The target is a ResA-related thiol:disulfide oxidoreductase from Brachybacterium, or one domain of it: MEIPPEVRAAPLEVRGTTYSGDDFDSAALRGAPLVINVWYASCPPCRVEAPALKAVHADYGPPGVEFVGVNTRDKAGPAAAFEETFGITYPSIPDPDGAVIASMDGSVSPNAVPTTLILDAEGRVAARITNAADQSTLESLLDAVLEEGA

The starting binder is a nanobody: QVQLVESGGGLVQAGGSLRLACIASGRLPPRDTVAWFRQAPGKEREFVAAIQWYGGITYYGESVKGRFTISRDNAKNTVYLQMNRLKPEDTAVYFCAAMKSMSRPVDIEENFDFWGQGTQVTVSS

Backbone model:
């Protein structure tokens, strides 16, 4: 689902502590688009989309587009194993009690994993992908959001 | 398929200035990065400068930092390299190149997908 700029809701704030112990706050990342990927390690469609996320991160990631995962179930060990297997290098926030997802103002259904959000440079939800994302869809949506900031 | 054409090369005396232009045949996607590389006779191709197409973030090689300025005009699909305080060591063929990434290292020529044919810059002493 792609959301036109004129009807986007207020900026979304995502906060938490990553598996590595670093604080994450999406409000500090205004000025660049942000990809938020909701996942867990034993999720089959999460494994299907992981290569696309890796490839898009390699070409769009910092210093360009920022990326963060929100992991709904896993302790650090299984999350790290998934990340190593699929070459995921951007950070994730553990959210086993659903507090981070709940703070997203209904942008993510707890039952819809994987979900990928693309926020524009102002932090507003510009696109939502439910189920496994593919590389061409992610690239098309990111190109559109980047064009808005041109 | 985008084509890149360089212009503005020529002969200039040491201490002088020259402005190169790199014109793209079509619209570059916002994720693209455009760079200048140069190759002097008998030497390896060397990174000079790069700019993100829509983001405007710039990068410079150490040998040109402070003397060269890269800029872009998105409406004209053009990237410029302003070369000031030219030295004989700047004599080279200058190549414009583009890569389909805003994130990959800009100083690795293998990351660049499209290349111009080059324009000669000769700096006389």
């Amino acid at each position: 689902m792609e959301i036109p700029p004129e009807v986007r809701a207020a900026p979304l704030e995502v906060r938490g502590t990553t598996y590595s112990g670093d604080d994450f706050d999406s409000a500090a990342l205004r000025g660049a688009p942000l990809v938020i990927n909701v996942w867990y390690a034993s999720c089959p469609p999460c494994r299907v989309e992981a290569p696309a996320l890796k490839a898009v991160h390699a070409d769009y990631g910092p210093p360009g587009v920022e990326f963060v995962g929100v992991n709904t179930r896993d302790k650090a060990g299984p999350a790290a194993a998934f990340e190593e297997t699929f070459g995921i290098t951007y950070p994730s926030i553990p959210d086993p009690d659903g507090a981070v997802i709940a703070s997203m103002d209904g942008s993510v259904s707890p039952n819809a994993v994987p979900t990928t959000l693309i926020l524009d440079a102002e932090g507003r939800v510009a696109a939502r992908i439910t189920n496994a994302a593919d590389q061409s869809t992610l690239e098309s949506l990111l190109d559109a959001v980047l064009e808005e900031g041109a | 398929q985008v084509q890149l054409v360089e212009s503005g090369g020529g002969l200039v005396q040491a201490g002088g200035s020259l402005r190169l232009a790199c014109i793209a045949s079509g619209r570059l996607p916002p994720r693209d990065t455009v760079a200048w590389f140069r190759q002097a006779p008998g030497k390896e191709r060397e990174f000079v400068a790069a700019i993100q197409w829509y983001g405007g973030i710039t990068y410079y090689g150490e040998s040109v930092k402070g003397r060269f300025t890269i800029s872009r005009d998105n409406a004209k699909n053009t990237v410029y390299l302003q070369m000031n305080r030219l030295k004989p060591e700047d004599t080279a063929v200058y190549f414009c190149a583009a890569m389909k990434s805003m994130s990959r290292p800009v100083d690795i020529e293998e990351n660049f997908d499209f290349w111009g044919q080059g324009t000669q810059v000769t700096v006389s002493s």

The site spans two target helices, one bearing Asp59 and Tyr60 and the other Glu139, Asp143, Leu146 and Glu147, along with nearby loops. Both chains are numbered sequentially, without an antibody scheme. All structures and outcomes come from comparing computed models, and none is measured. Each round mutates the working design, the best one so far.

Round 1. What does P30K, in the binder's CDR1 loop, do?

Prediction: The variant is predicted to bind more tightly and becomes the working design. Pro30 rests against target Asp143 and Leu146. Lys30 lies against Leu146 and Glu147, hydrogen-bonds to Glu147 through its own backbone, and bonds to the backbone of target Gly149. These additions may outweigh the salt bridge that binder Arg31 loses with target Glu139.

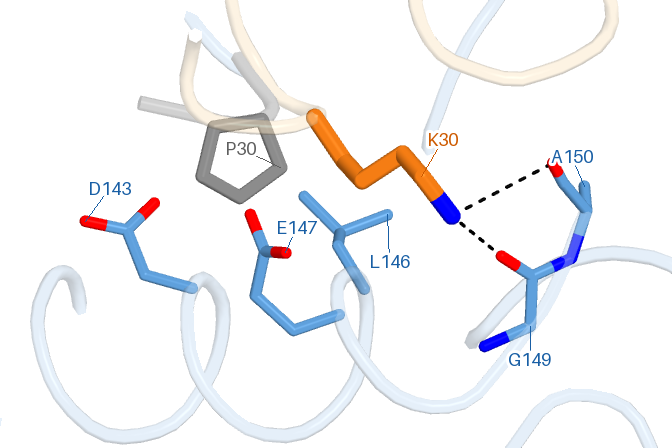
P30K near target Asp143, Leu146, Glu147 and Gly149, with the old side chain gray, the new one orange and target residues blue. Throughout, dashed lines are the polar contacts of just the one model drawn; the text follows the consensus of the predictions, so the two can differ.

Round 2. How does R31I, next along CDR1, fare?

Prediction: The modelled interaction gets much weaker, so Arg31 stays. Arginine leans on target Tyr60, hydrogen-bonds to it and now pairs with target Asp143. Isoleucine offers neither charge nor side-chain hydrogen bonds, which may be why the variant cannot be placed reliably.

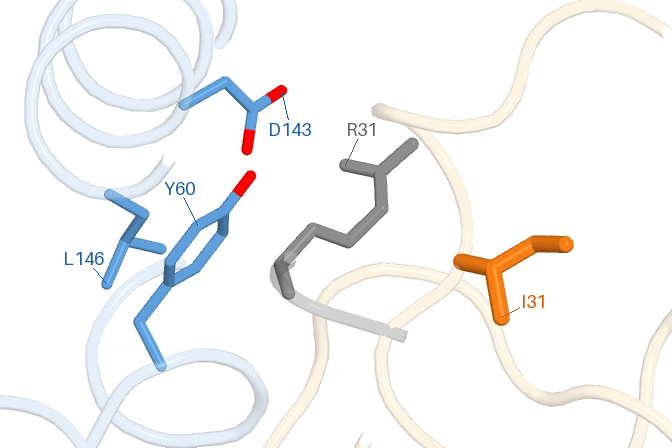
R31I, laid onto the earlier pose, with target Tyr60, Asp143 and Leu146.

Round 3. What about R31G together with Y59D in CDR2?

Prediction: Predicted binding is greatly reduced, and both are dropped. No dependable binding position emerges. Glycine removes the side chain that meets target Tyr60 and Asp143, whereas binder Tyr59 only grazes target Pro63. Losing arginine is the likelier cause, though neither mutation is tested alone.

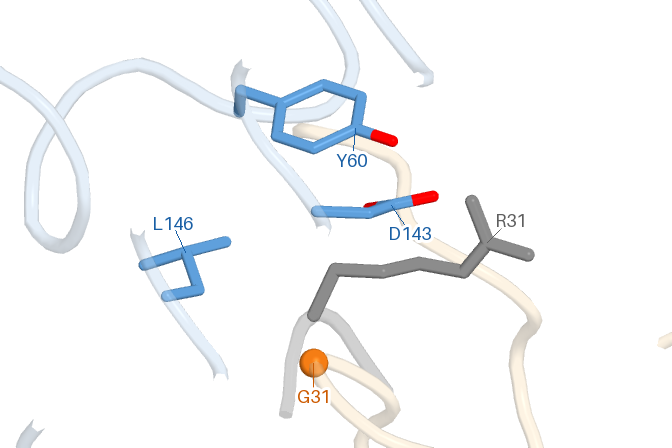
R31G, overlaid on the earlier pose, with target Tyr60, Asp143 and Leu146.

Round 4. What follows from P29K in CDR1 plus Q52L in CDR2?

Prediction: Predicted binding is essentially unchanged, and neither is kept. Pro29 skims target Glu147, while Lys29 skims both Glu147 and Asp143 without forming a salt bridge. Glutamine and leucine at binder position 52 each just brush target Pro63.

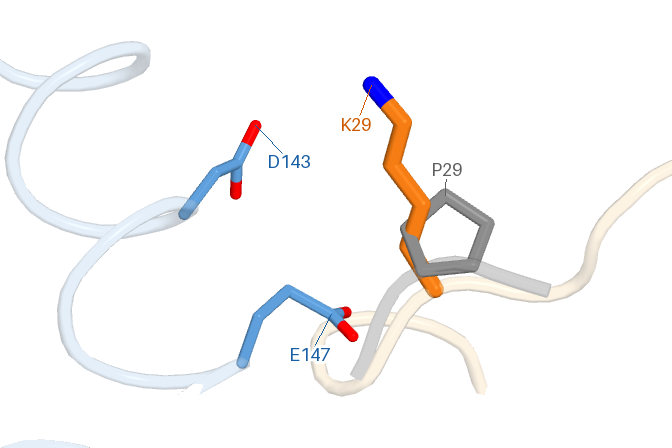
P29K beside target Asp143 and Glu147.

Round 5. How does S101G in CDR3 affect the design?

Prediction: It is expected to hurt badly and is discarded. Ser101 sits against target Asp59 and hydrogen-bonds to its backbone. With glycine, the binder's placement becomes uncertain, perhaps because the hydroxyl is gone and the loop is more flexible.

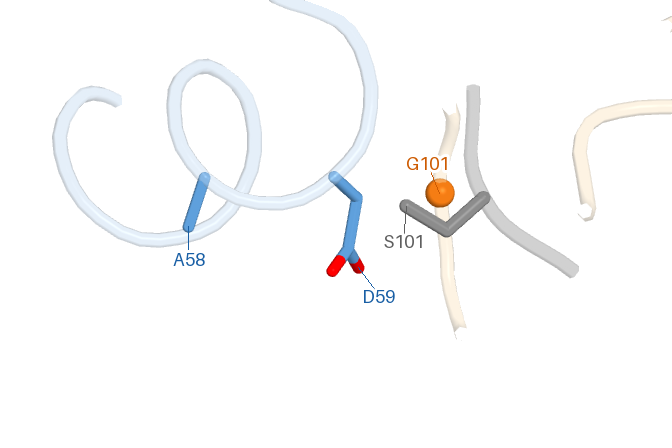
S101G beside target Ala58 and Asp59.

Round 6. What if R31L is combined with M102H in CDR3?

Prediction: The variant is predicted to bind far more weakly and is set aside. Met102 shares a backbone hydrogen bond with target Asp59 and nestles among target Tyr60, Gly64 and Leu146. Polar, rigid histidine may fit poorly there, while leucine cannot reproduce Arg31's polar links to target Tyr60 and Asp143. Either could explain the lack of a convincing complex.

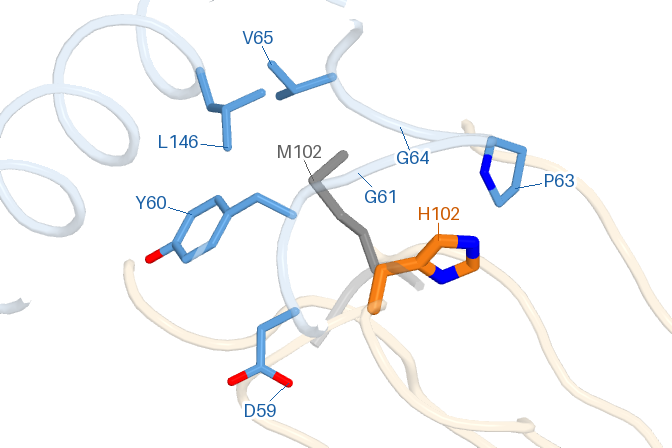
M102H, laid onto the earlier pose, with target Asp59, Tyr60, Gly64 and Leu146.

Round 7. What is the effect of Y54T in CDR2?

Prediction: Predicted binding falls sharply, so Tyr54 remains. It hydrogen-bonds to the backbone of target Gly31 and touches target Pro33, Leu146, Gly149 and Ala150. Threonine also has a hydroxyl but probably lacks the reach and ring surface, and the variant finds no reliable fit.

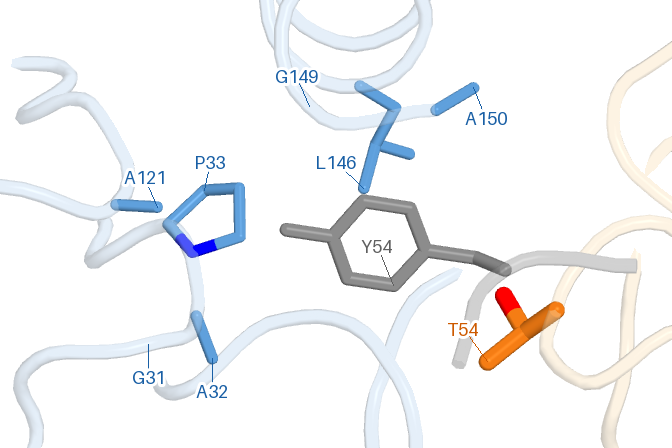
Y54T with target Gly31, Pro33, Leu146, Gly149 and Ala150.

Round 8. What happens when P29K is paired with Q52R?

Prediction: The modelled interaction gets stronger, and both join the working design. Lys29 again only skims target Asp143 and Glu147, and Arg52 gives up glutamine's faint touch on target Pro63 without finding a lasting partner. Binder Lys30 gains a hydrogen bond to the backbone of target Leu146, while binder Tyr54 loses its packing against target Pro33, Gly149 and Ala150.

Comparison with round 4 favors arginine over leucine at position 52, at least alongside Lys29. Positive charge may suit this acidic site, but the contacts give no clear explanation.

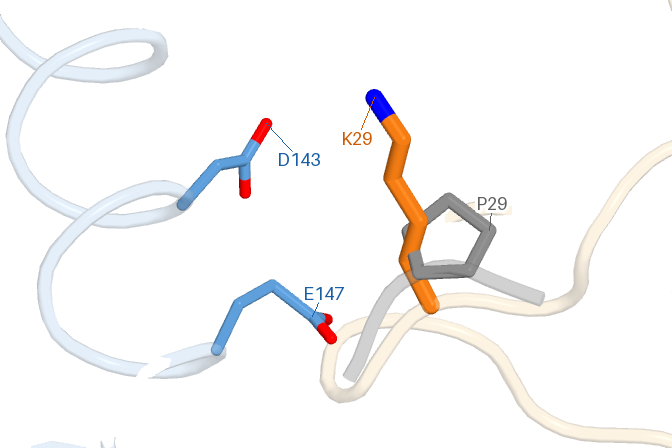
P29K with target Asp143 and Glu147.

Round 9. What does I108V in CDR3 do?

Prediction: The modelled interaction stays about the same, and Ile108 is retained. Neither side chain makes lasting contact with the target.

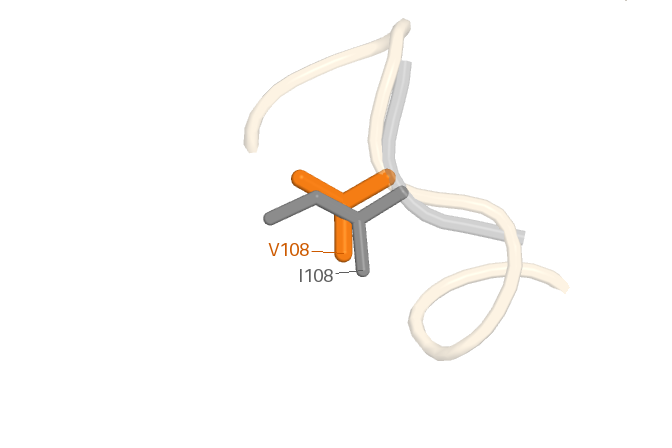
I108V, with no target residue close enough to draw.

Round 10. How do S101Y and R104W, both in CDR3, fare together?

Prediction: They are expected to hurt greatly and are not kept. Ser101 now hydrogen-bonds to both the backbone and side chain of target Asp59, and Arg104 forms a salt bridge with the same residue. Two bulky rings remove the charge and may crowd this spot, leaving no trustworthy placement. Their separate effects are unknown.

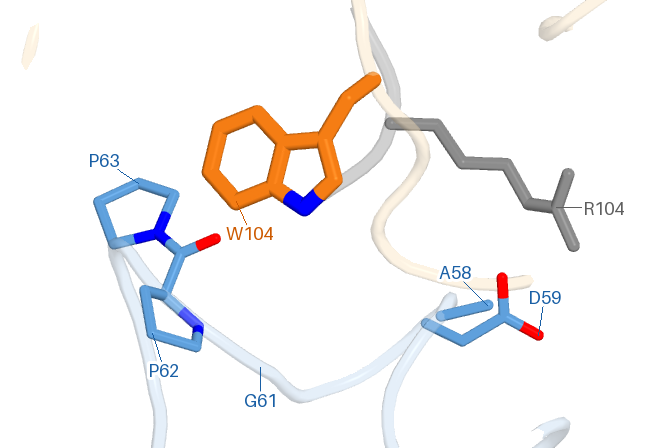
R104W, overlaid on the earlier pose, with target Ala58, Asp59 and Gly61 to Pro63.

Round 11. What about S101R?

Prediction: Predicted binding is much reduced, so serine stays. Arg101 still touches target Asp59 but loses both hydrogen bonds and forms no salt bridge. Binder Ser103 gains a bond to target Ala58's backbone, but loses one to Tyr60's and no longer rests on Asp59. Binder Lys30 loses its bond to target Leu146. Fit seems to matter more than charge here.

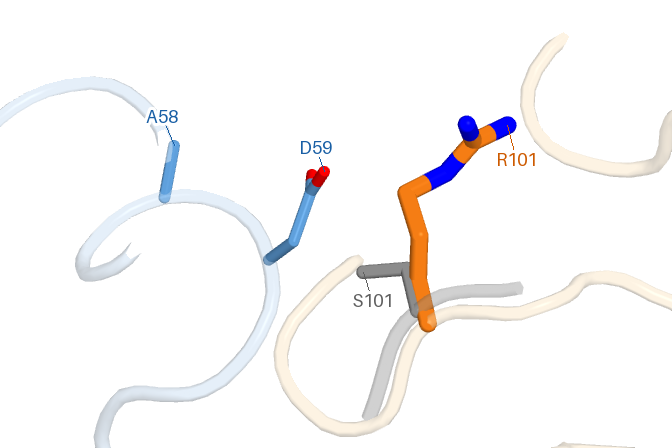
S101R beside target Ala58 and Asp59.

Round 12. What comes of R104A?

Prediction: The variant is predicted to bind more weakly, and Arg104 is kept. Alanine merely brushes target Ala58 and cannot form the salt bridge to target Asp59. Binder Ser101 also loses its bond to that aspartate's side chain, suggesting that arginine helps position it.

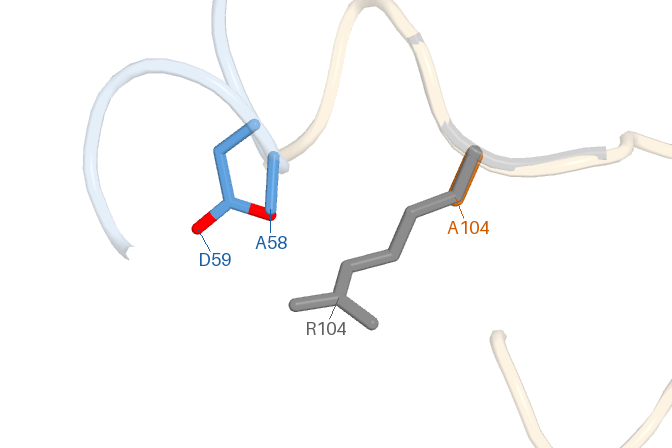
R104A beside target Ala58 and Asp59.

Round 13. How does the design respond to K30P with R52P?

Prediction: The modelled interaction gets weaker, and both are dropped. Pro30 still lies against target Leu146 and Glu147 but lacks Lys30's hydrogen bonds to them and to Gly149, consistent with round 1. Neither residue at binder position 52 has a steady target partner, though the lost charge or a stiffer CDR2 could contribute.

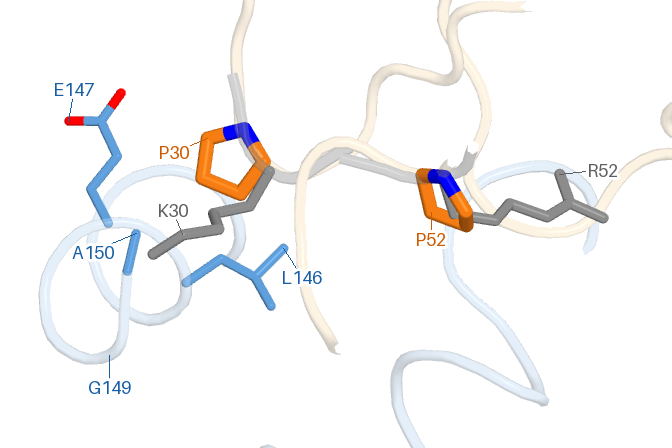
K30P and R52P with target Leu146, Glu147, Gly149 and Ala150.

Round 14. What does S101N do?

Prediction: It is expected to hurt severely and is discarded. Serine holds target Asp59 with two hydrogen bonds, whereas the asparagine variant has no dependable placement. Although also polar, asparagine may be too large or wrongly oriented.

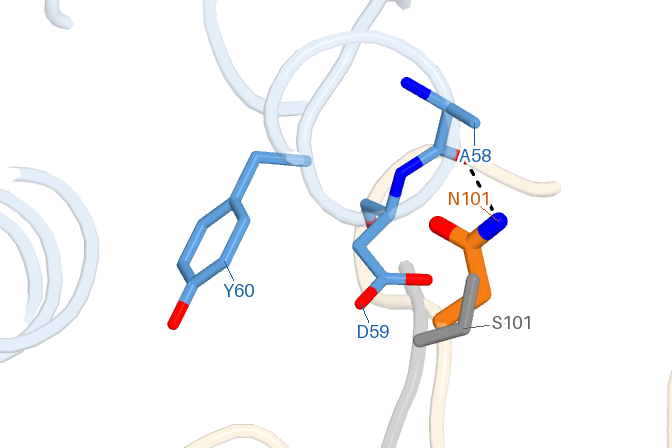
S101N with target Ala58, Asp59 and Tyr60.

Round 15. What results from Y54V in CDR2 plus S103Y in CDR3?

Prediction: Predicted binding drops steeply, and neither is kept. Valine cannot make Tyr54's hydrogen bond to target Gly31 and may not reach Leu146. Binder Ser103 bonds to the backbones of target Asp59, Tyr60 and Gly61, where a tyrosine ring may not fit. The complex cannot be modelled confidently, and either mutation could be responsible.

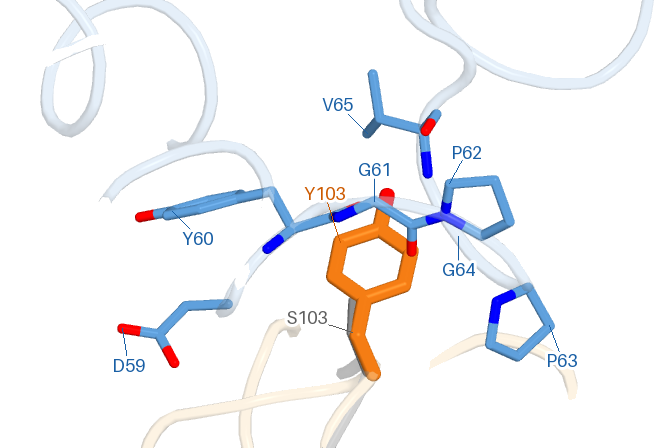
S103Y, laid onto the earlier pose, with target Asp59 through Val65.

The best design overall comes from round 8 and carries P29K, P30K and Q52R. It is predicted to bind far more tightly than the start, with moderate confidence in the modelled interface.

Its sequence is: QVQLVESGGGLVQAGGSLRLACIASGRLKKRDTVAWFRQAPGKEREFVAAIRWYGGITYYGESVKGRFTISRDNAKNTVYLQMNRLKPEDTAVYFCAAMKSMSRPVDIEENFDFWGQGTQVTVSS

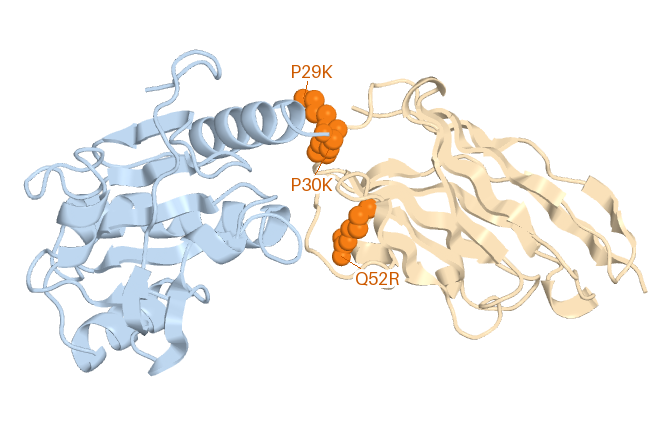
The final complex, with the target pale blue, the binder pale orange and side chains that differ from the start as orange spheres.

For this target, the predictions favor a CDR3 that surrounds target Asp59 and the neighboring backbone. That means small hydrogen-bonding serines at binder positions 101 and 103, a positive arginine at 104 and a flexible, nonpolar methionine at 102, although 102 and 103 are changed only in double mutants. Elsewhere they favor binder Lys30 bonding to the helix end around target Leu146 and Glu147, binder Arg31 against target Tyr60, and binder Tyr54 reaching target Gly31. Arg52 alongside Lys29 is expected to help from the binder's periphery. The predictions argue against shrinking or enlarging Ser101, removing the charge at 31 or 104, and replacing the ring at 54 with a short side chain.